# A nanobody against a Marinilabiliaceae host attachment protein

The target is the protein required for attachment to host cells, from Marinilabiliaceae.

Target sequence: MRKEVGIWLDTNKAVLVSLMDGNNESVQVLESEVESRTRFPGEKKNSRMGSLLTNADDNKVTNRKKQQKHHYYQEIMKHVGSEVNALYLFGPSKAKIELEKELKENAHFSHTDINVESADKMTEKQMIARVRNYFETQKNGKHDKVVH

Starting nanobody, numbered sequentially along the chain: QVQLVESGGGLVQAGDSLRLSCAASGRISSTYPMAWFRQAPGKEREFVAAISGIVGIPYYADSVRGRFTISKDNAKNTVNLRMNSLKSEDTAIYYCAASRRLTLRPSRWKEYVEYWGQGTQVTVSS

Backbone model:
């Protein structure tokens, strides 16, 4: 049994398209916890009284975002699961590169073929089609006798 | 057409255990994440637990962590919620839910539900 997973991602969400034996696709969307940088204009300053006293606010915000990104990438890897033969990562941001780095550091994926490509935002239908096309054209893992 | 059917609700005493089941059918494949929500009288429907469809990764609301266990039987396309150490605060209608989307933002869980069950009543008397 061959498991192939394509992942379209940015920092906000990942769309996992799983193929089992080339044709039995399933789609899962995982929304990131990484918050957009825009604060509420009406956010009360009193909620930050302690941090104003310490002058550590900027480092806390940056560190929290890094932790949220790491958690996001780790959750993606959990949802891919072990025993995946090939991964195809694509999307518009550095998220695909950061995820690739975490995948290569994880022993569960040491035997997984990983390919990464740039891509713009696209519809879910377009993501599914791109993943199916990628695995069909990159590998001759389709049925050997199809041409008959 | 009904896509999700809950069962197992009832009246129990505080401290008891109860097991809810939800059978999915039709267009809800065994790879769908599934979840339980609950709604007490006069309150908003709130997230209880979710489980991813393929790998079976569970997620819990803080109010139930350690007491409730979600599990999924992909062969039967069912999700179960074992509820231990029940409290009167657990009294609610429990709804099965399914969606291809999971979120790491707890406040957004309800927004992503694609299919809802009709609910099953759980009543915990003191």

All structures here are computed, and every outcome is a prediction drawn from a modelled interface rather than a measurement.

## CDR3 and its neighbours along the target strand

The first variant makes the change L104R in the binder's CDR3 loop and ranks far lower than the starting design, which remains the baseline. L104 lies against target residues L30, E33, H71, Y72 and E75, where a strand runs beside a helix, and its backbone hydrogen-bonds to that of target E31. With arginine, the binder cannot be placed reliably. A long, charged side chain probably fits this junction less well than a compact, nonpolar one.

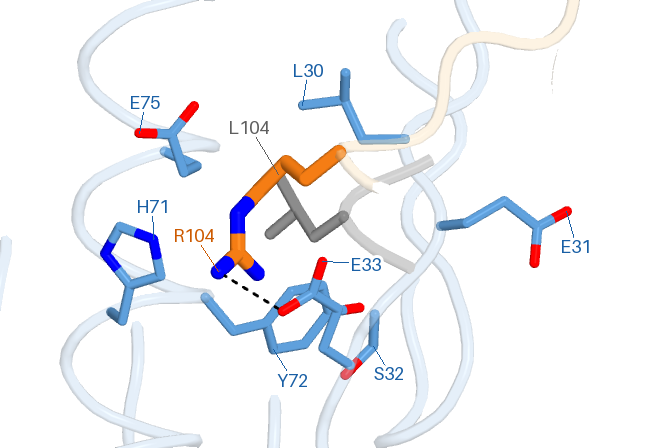
L104R is shown among target L30, E31, E33, H71, Y72 and E75, with the old side chain gray, the new one orange and target residues blue. Each close-up shows one of several predicted models, with close polar atoms joined by dashes; the text goes by what most predictions agree on, which may be fewer bonds.

Combining L104Y with R105P in CDR3 also has a strongly negative predicted effect. In the baseline, binder R105 rests against target E33 and hydrogen-bonds to the backbone of target V34, while the variant yields no dependable binding geometry. Tyrosine may be too bulky for the leucine site, or proline may distort the loop, but the pair does not separate these possibilities.

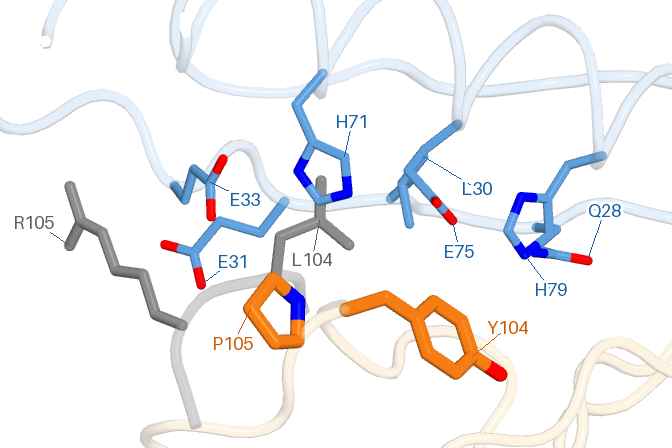
The L104Y and R105P variant is laid onto the earlier pose, near target L30, E31, E33, H71 and E75.

With S52E in CDR2 and R101E in CDR3, predicted affinity decreases sharply. Binder S52 originally grazes target Q28 and H79, and binder R101 contacts target V29 while sitting near the like charge of target K13. The variant's placement is too uncertain to read new contacts from. Two added carboxylates may be unwelcome on a surface already rich in glutamate, although either change could be responsible.

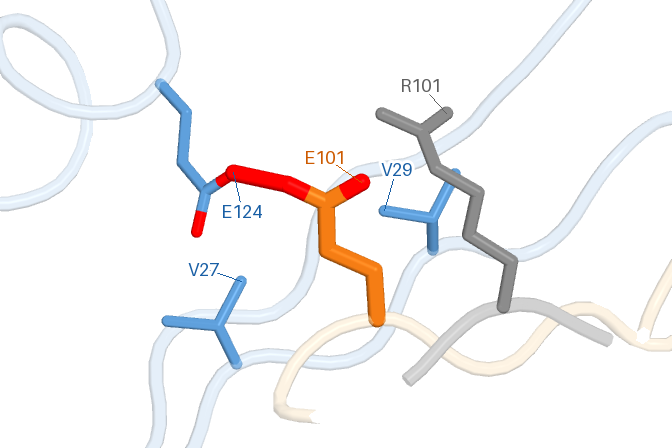
R101E is shown with target V27, V29 and E124.

The CDR3 change T103V ranks about level with the baseline and is not kept. Valine makes fuller contact with target E31 than threonine does, and the gains elsewhere include a salt bridge from binder R101 to the same glutamate. However, binder L104 loses contact with target L30, E33 and H71, so gains and losses may cancel.

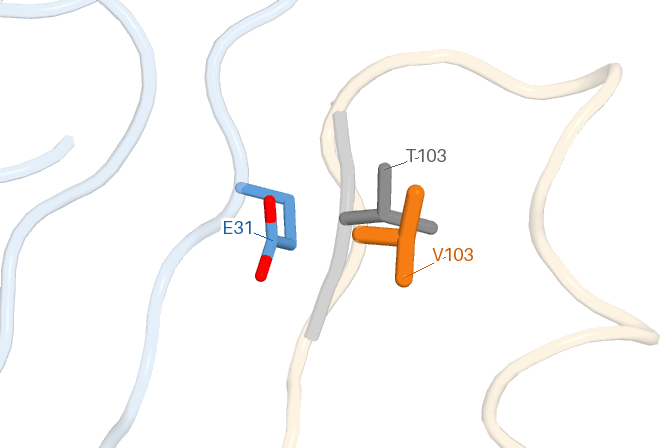
T103V is shown beside target E31.

A variant carrying T31S in CDR1 and S52T in CDR2 ranks lower. Removing a methyl group at binder position 31 loosens the contact with target S26, while adding one at position 52 brings that residue against target H79. Binder L102 gains target L30, but binder L104 loses target H71. The lost contacts may matter more than the new ones, though neither change can be blamed alone.

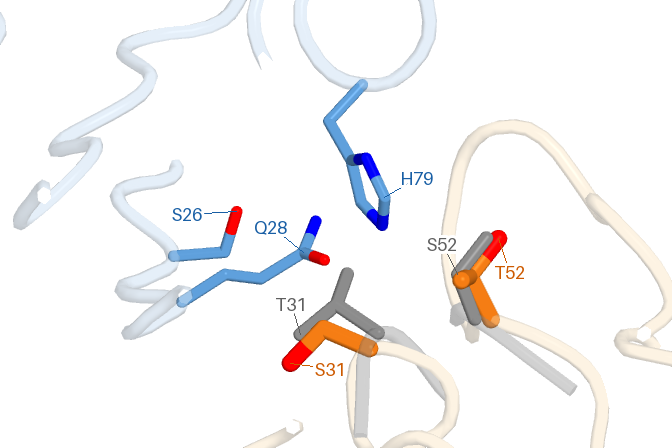
S52T and T31S are shown with target S26, Q28 and H79.

## Around target V29 and E31

For P33A in CDR1 together with Y112K in CDR3, the predicted effect is positive, and this variant becomes the baseline. Alanine gives up the proline's contact with target Q28. Lysine replaces the tyrosine's hydrogen bond to target E31 with a salt bridge, and that glutamate also trades its bridge to binder R108 for one to binder R101. The new charge pairing is a plausible source of the gain, but the alanine may contribute too.

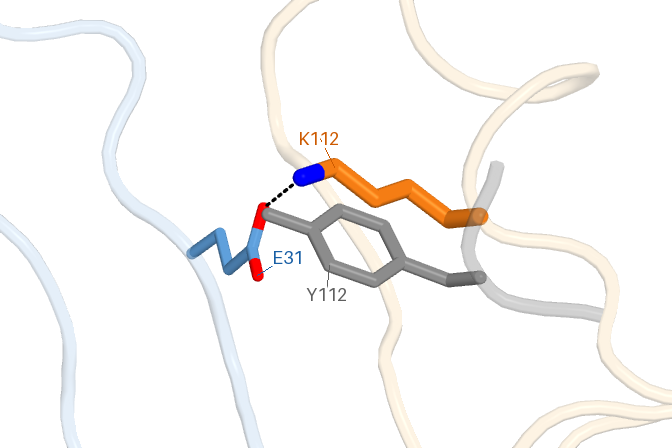
Y112K is shown next to target E31.

Predicted affinity increases greatly with R101V in CDR3, which is carried forward. Valine keeps the contact with target V29 and removes the positive charge near target K13. The arginine's salt bridge to target E31 disappears, but binder R108 regains its own and binder T103 adds a hydrogen bond there, while binder K112 fits less closely.

Relief of repulsion probably helps, as may valine's preference for an extended, strand-like backbone. The earlier R101E also removes the positive charge, yet it introduces a negative one and comes with S52E, so it is no clean test of this idea.

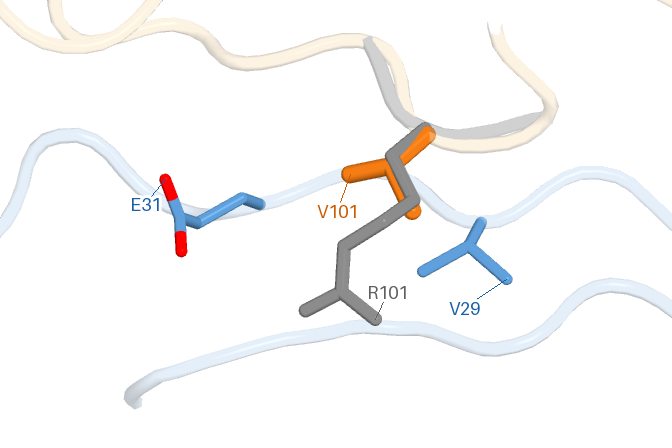
R101V is shown with target V29 and E31.

At the next CDR3 position, L102V ranks higher and joins the baseline. Both leucine and valine form backbone hydrogen bonds with target V29 and E31, and both touch target L30 and H79. The visible difference is a new hydrogen bond from binder Y59 to target H79. A shorter, beta-branched side chain may steady the pairing with the target strand and let its neighbours settle around the histidine.

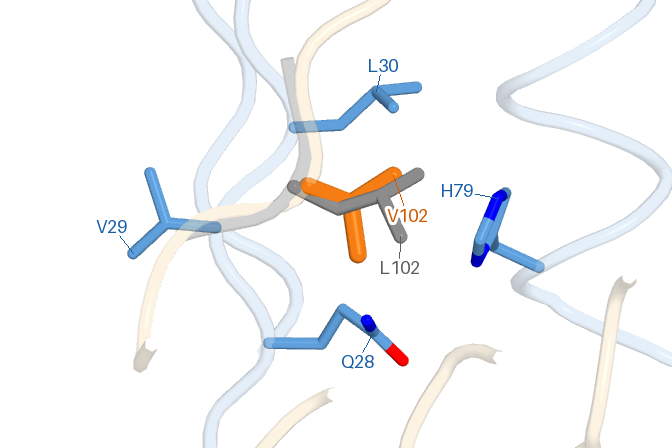
L102V is shown among target Q28, V29, L30 and H79.

## CDR2 against the target helix

The change I57W in CDR2 decreases predicted affinity. Isoleucine lies against target K78 and H79; tryptophan keeps both contacts and adds a hydrogen bond to the K78 backbone. Binder S52 and I54 also gain contacts, with target H79 and Q28 respectively, but binder V102 loses its hold on H79. The large ring may disturb the fit around this histidine, at a cost that the extra contacts do not repay.

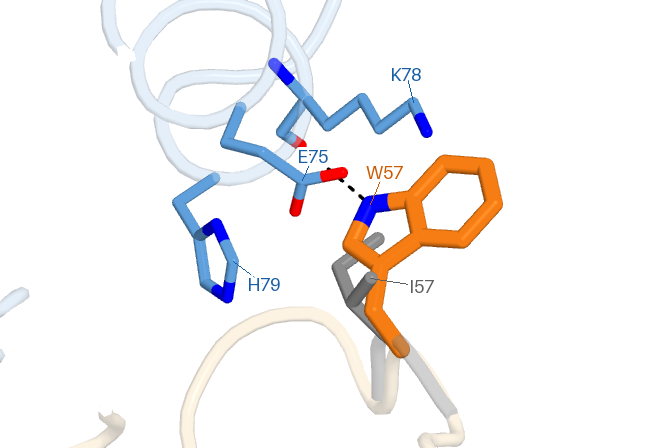
I57W is shown with target E75, K78 and H79.

At the same position, I57T ranks far lower than the baseline. Threonine only brushes target E75, K78 and H79. The loss spreads to its neighbours, as binder Y59 no longer lies snugly against target E75 and binder V102 parts from target H79. A small polar residue seems a poor substitute for the hydrocarbon that covers the lysine's aliphatic stem and the histidine ring.

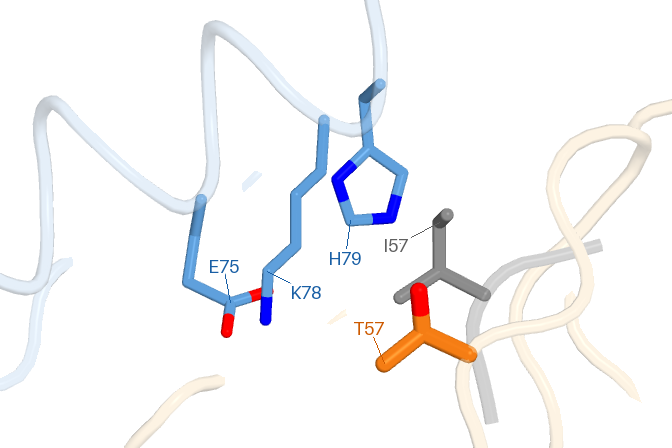
I57T is shown beside target E75, K78 and H79.

## The rim of the interface

R105S in CDR3 leaves predicted affinity essentially unchanged, and the baseline stands. Arginine leans on target E33, whereas serine hardly reaches it. Although the original residues carry opposite charges, they form no salt bridge in the model, and their contact appears to be worth little.

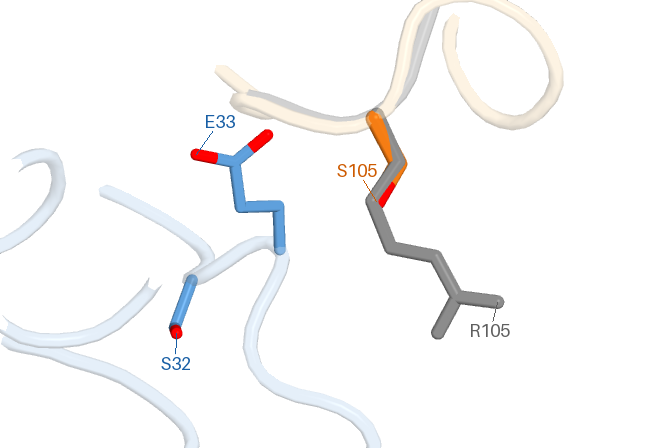
R105S is shown with target S32 and E33.

The predicted effect of G53R in CDR2 is neutral, so glycine stays. It makes only glancing contact with target Q28, and arginine finds no lasting partner, although binder T31 picks up target V27. The added side chain probably lies clear of the target, where its size and charge matter little.

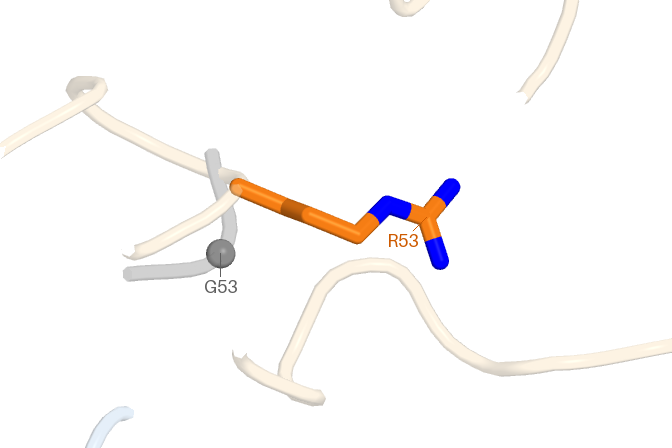
G53R is shown with no target residue close enough to be drawn.

The variant with R100S in CDR3 ranks about the same as the baseline and is not adopted. It loses the salt bridge to target E124, leaving serine in faint contact with target Q28 and V29. Meanwhile, binder R105 gains a hydrogen bond to the backbone of target V34. That bond may compensate, or the bridge may contribute little, as is common for ion pairs exposed to water.

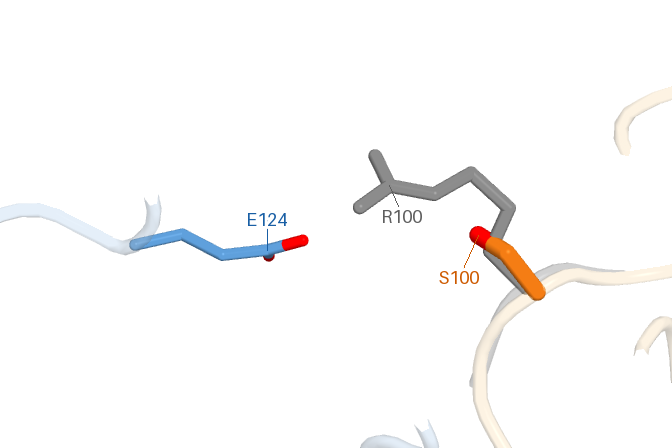
R100S is shown with target E124.

R105K in CDR3 makes no appreciable difference to the ranking, and arginine is retained. Lysine preserves both the positive charge and the contact with target E33. Together with the serine variant, this suggests that binder position 105 has no particular need for arginine.

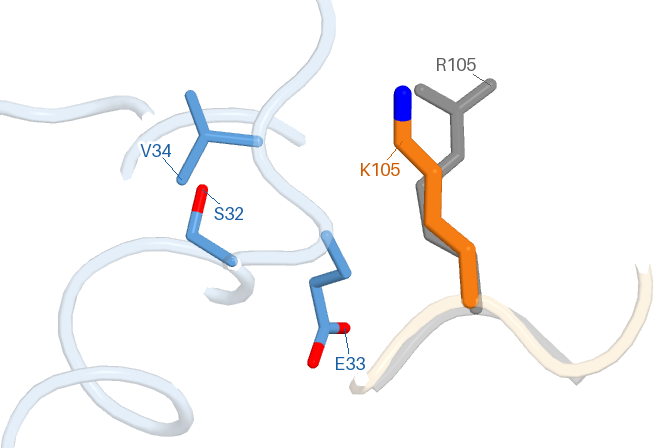
R105K is shown near target S32, E33 and V34.

## Across the target strand and helix

When T103N and L104Y are made together in CDR3, predicted affinity decreases steeply. Threonine's contacts with target E31 give way to an asparagine that touches target L30 and hydrogen-bonds to target E75 and the E31 backbone. Tyrosine keeps no stable contact, forfeiting the leucine's backbone bond to target E31 and its fit against target L30, S32, E33, Y72 and E75. The loop appears to rearrange, with asparagine partly occupying the leucine's place. Loss of the leucine is a likely cause, but this pair does not isolate it.

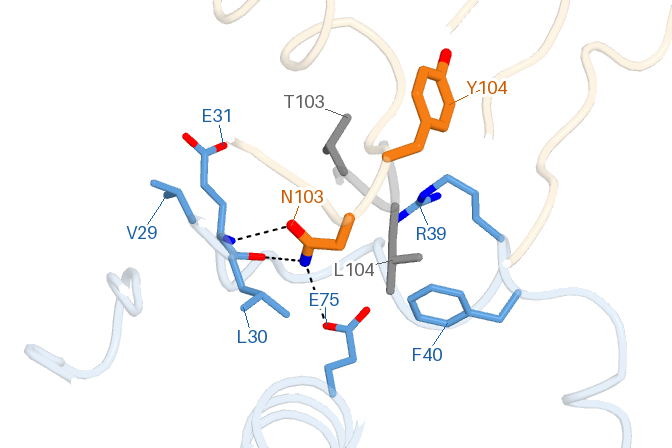
L104Y and T103N are shown with the old binder laid onto the new pose, near target V29, L30, E31, R39, F40 and E75.

L104R, now made on the current baseline, ranks lower. This time arginine can be placed, forming salt bridges with target E33 and E75 and a hydrogen bond to target H71. However, it lacks the leucine's contacts with target L30, S32 and Y72 and the backbone bond to target E31, and binder E111 comes close to the like charge of E31. The new ion pairs apparently cannot replace nonpolar fit and backbone pairing.

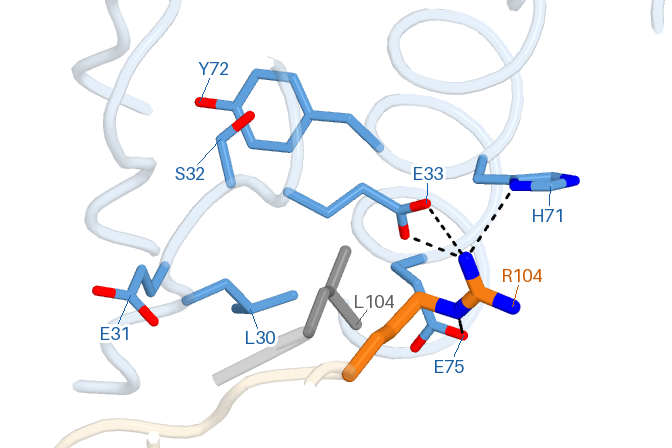
L104R is shown among target L30, E31, E33, H71, Y72 and E75.

Predicted affinity holds steady with K112R in CDR3, and lysine stays in the baseline. Either residue forms a salt bridge with target E31, although binder R108 sits less closely against that glutamate in the variant. Positive charge seems to matter more here than the shape of the group carrying it.

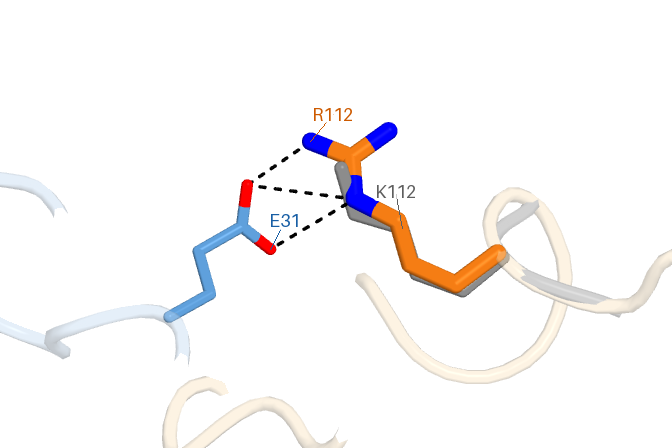
K112R is shown beside target E31.

In CDR2, I57A has a negative predicted effect and is set aside. Alanine scarcely reaches target K78 and H79, which isoleucine covers. Binder S52 gains contact and a hydrogen bond with H79, but binder V102 loses contact with it, as with tryptophan and threonine at position 57. Alanine is smaller than threonine yet costs less, which suggests that polarity matters here as well as size.

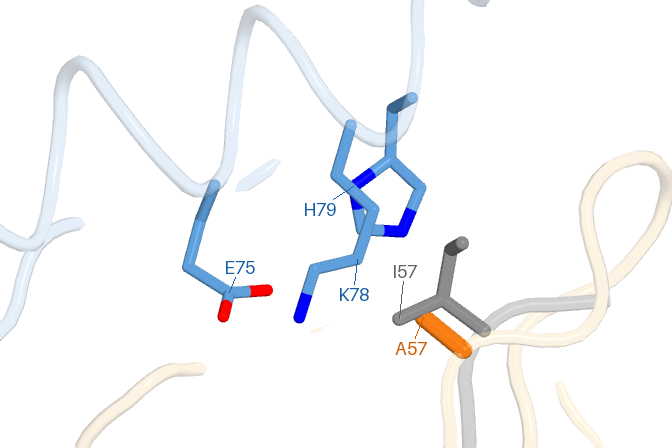
I57A is shown with target E75, K78 and H79.

## The interface as a whole

The best design carries P33A, R101V, L102V and Y112K. It ranks far higher than the starting nanobody, and its interface is predicted with confidence.

Final sequence: QVQLVESGGGLVQAGDSLRLSCAASGRISSTYAMAWFRQAPGKEREFVAAISGIVGIPYYADSVRGRFTISKDNAKNTVNLRMNSLKSEDTAIYYCAASRVVTLRPSRWKEKVEYWGQGTQVTVSS

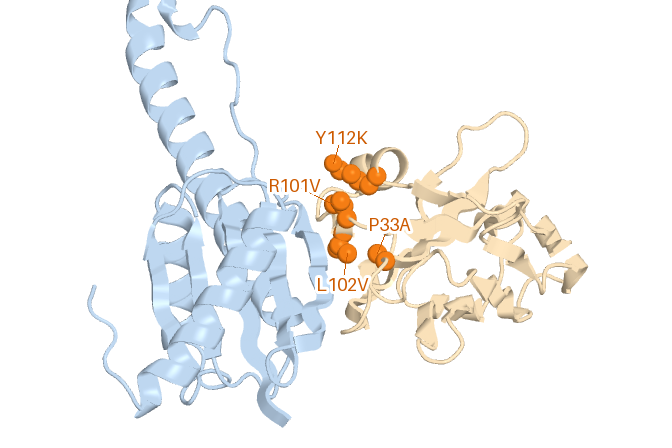
The whole final complex is shown with the target pale blue, the binder pale orange and the side chains that differ from the start as orange spheres.

The predictions favor a binder whose CDR3 pairs with the target strand at V29 and E31, using the backbone of binder positions 102 and 104. Compact, nonpolar valines suit positions 101 and 102, and leucine at 104 spans the junction of strand and helix. The side chain of target E31 is best met by polar and positive partners: a hydrogen bond from binder T103, though valine is tolerated there, and salt bridges from binder R108 and a lysine or arginine at 112.

Against the target helix, the favored arrangement is a medium-sized hydrophobic residue, isoleucine, at binder position 57, with binder V55 touching target H79 and binder Y59 hydrogen-bonding to target E75 and H79. Binder positions 53, 100 and 105 accept the changes tried without clear gain or loss.

The predictions argue against arginine at binder positions 101 and 104, and against bulky, tiny or polar replacements at 57. Tyrosine at 104, glutamates at 52 and 101, and T31S with S52T are also disfavored, though only as paired changes. Extra hydrogen bonds and salt bridges bring no predicted benefit when they come at the expense of the backbone pairing or the close nonpolar fit around it.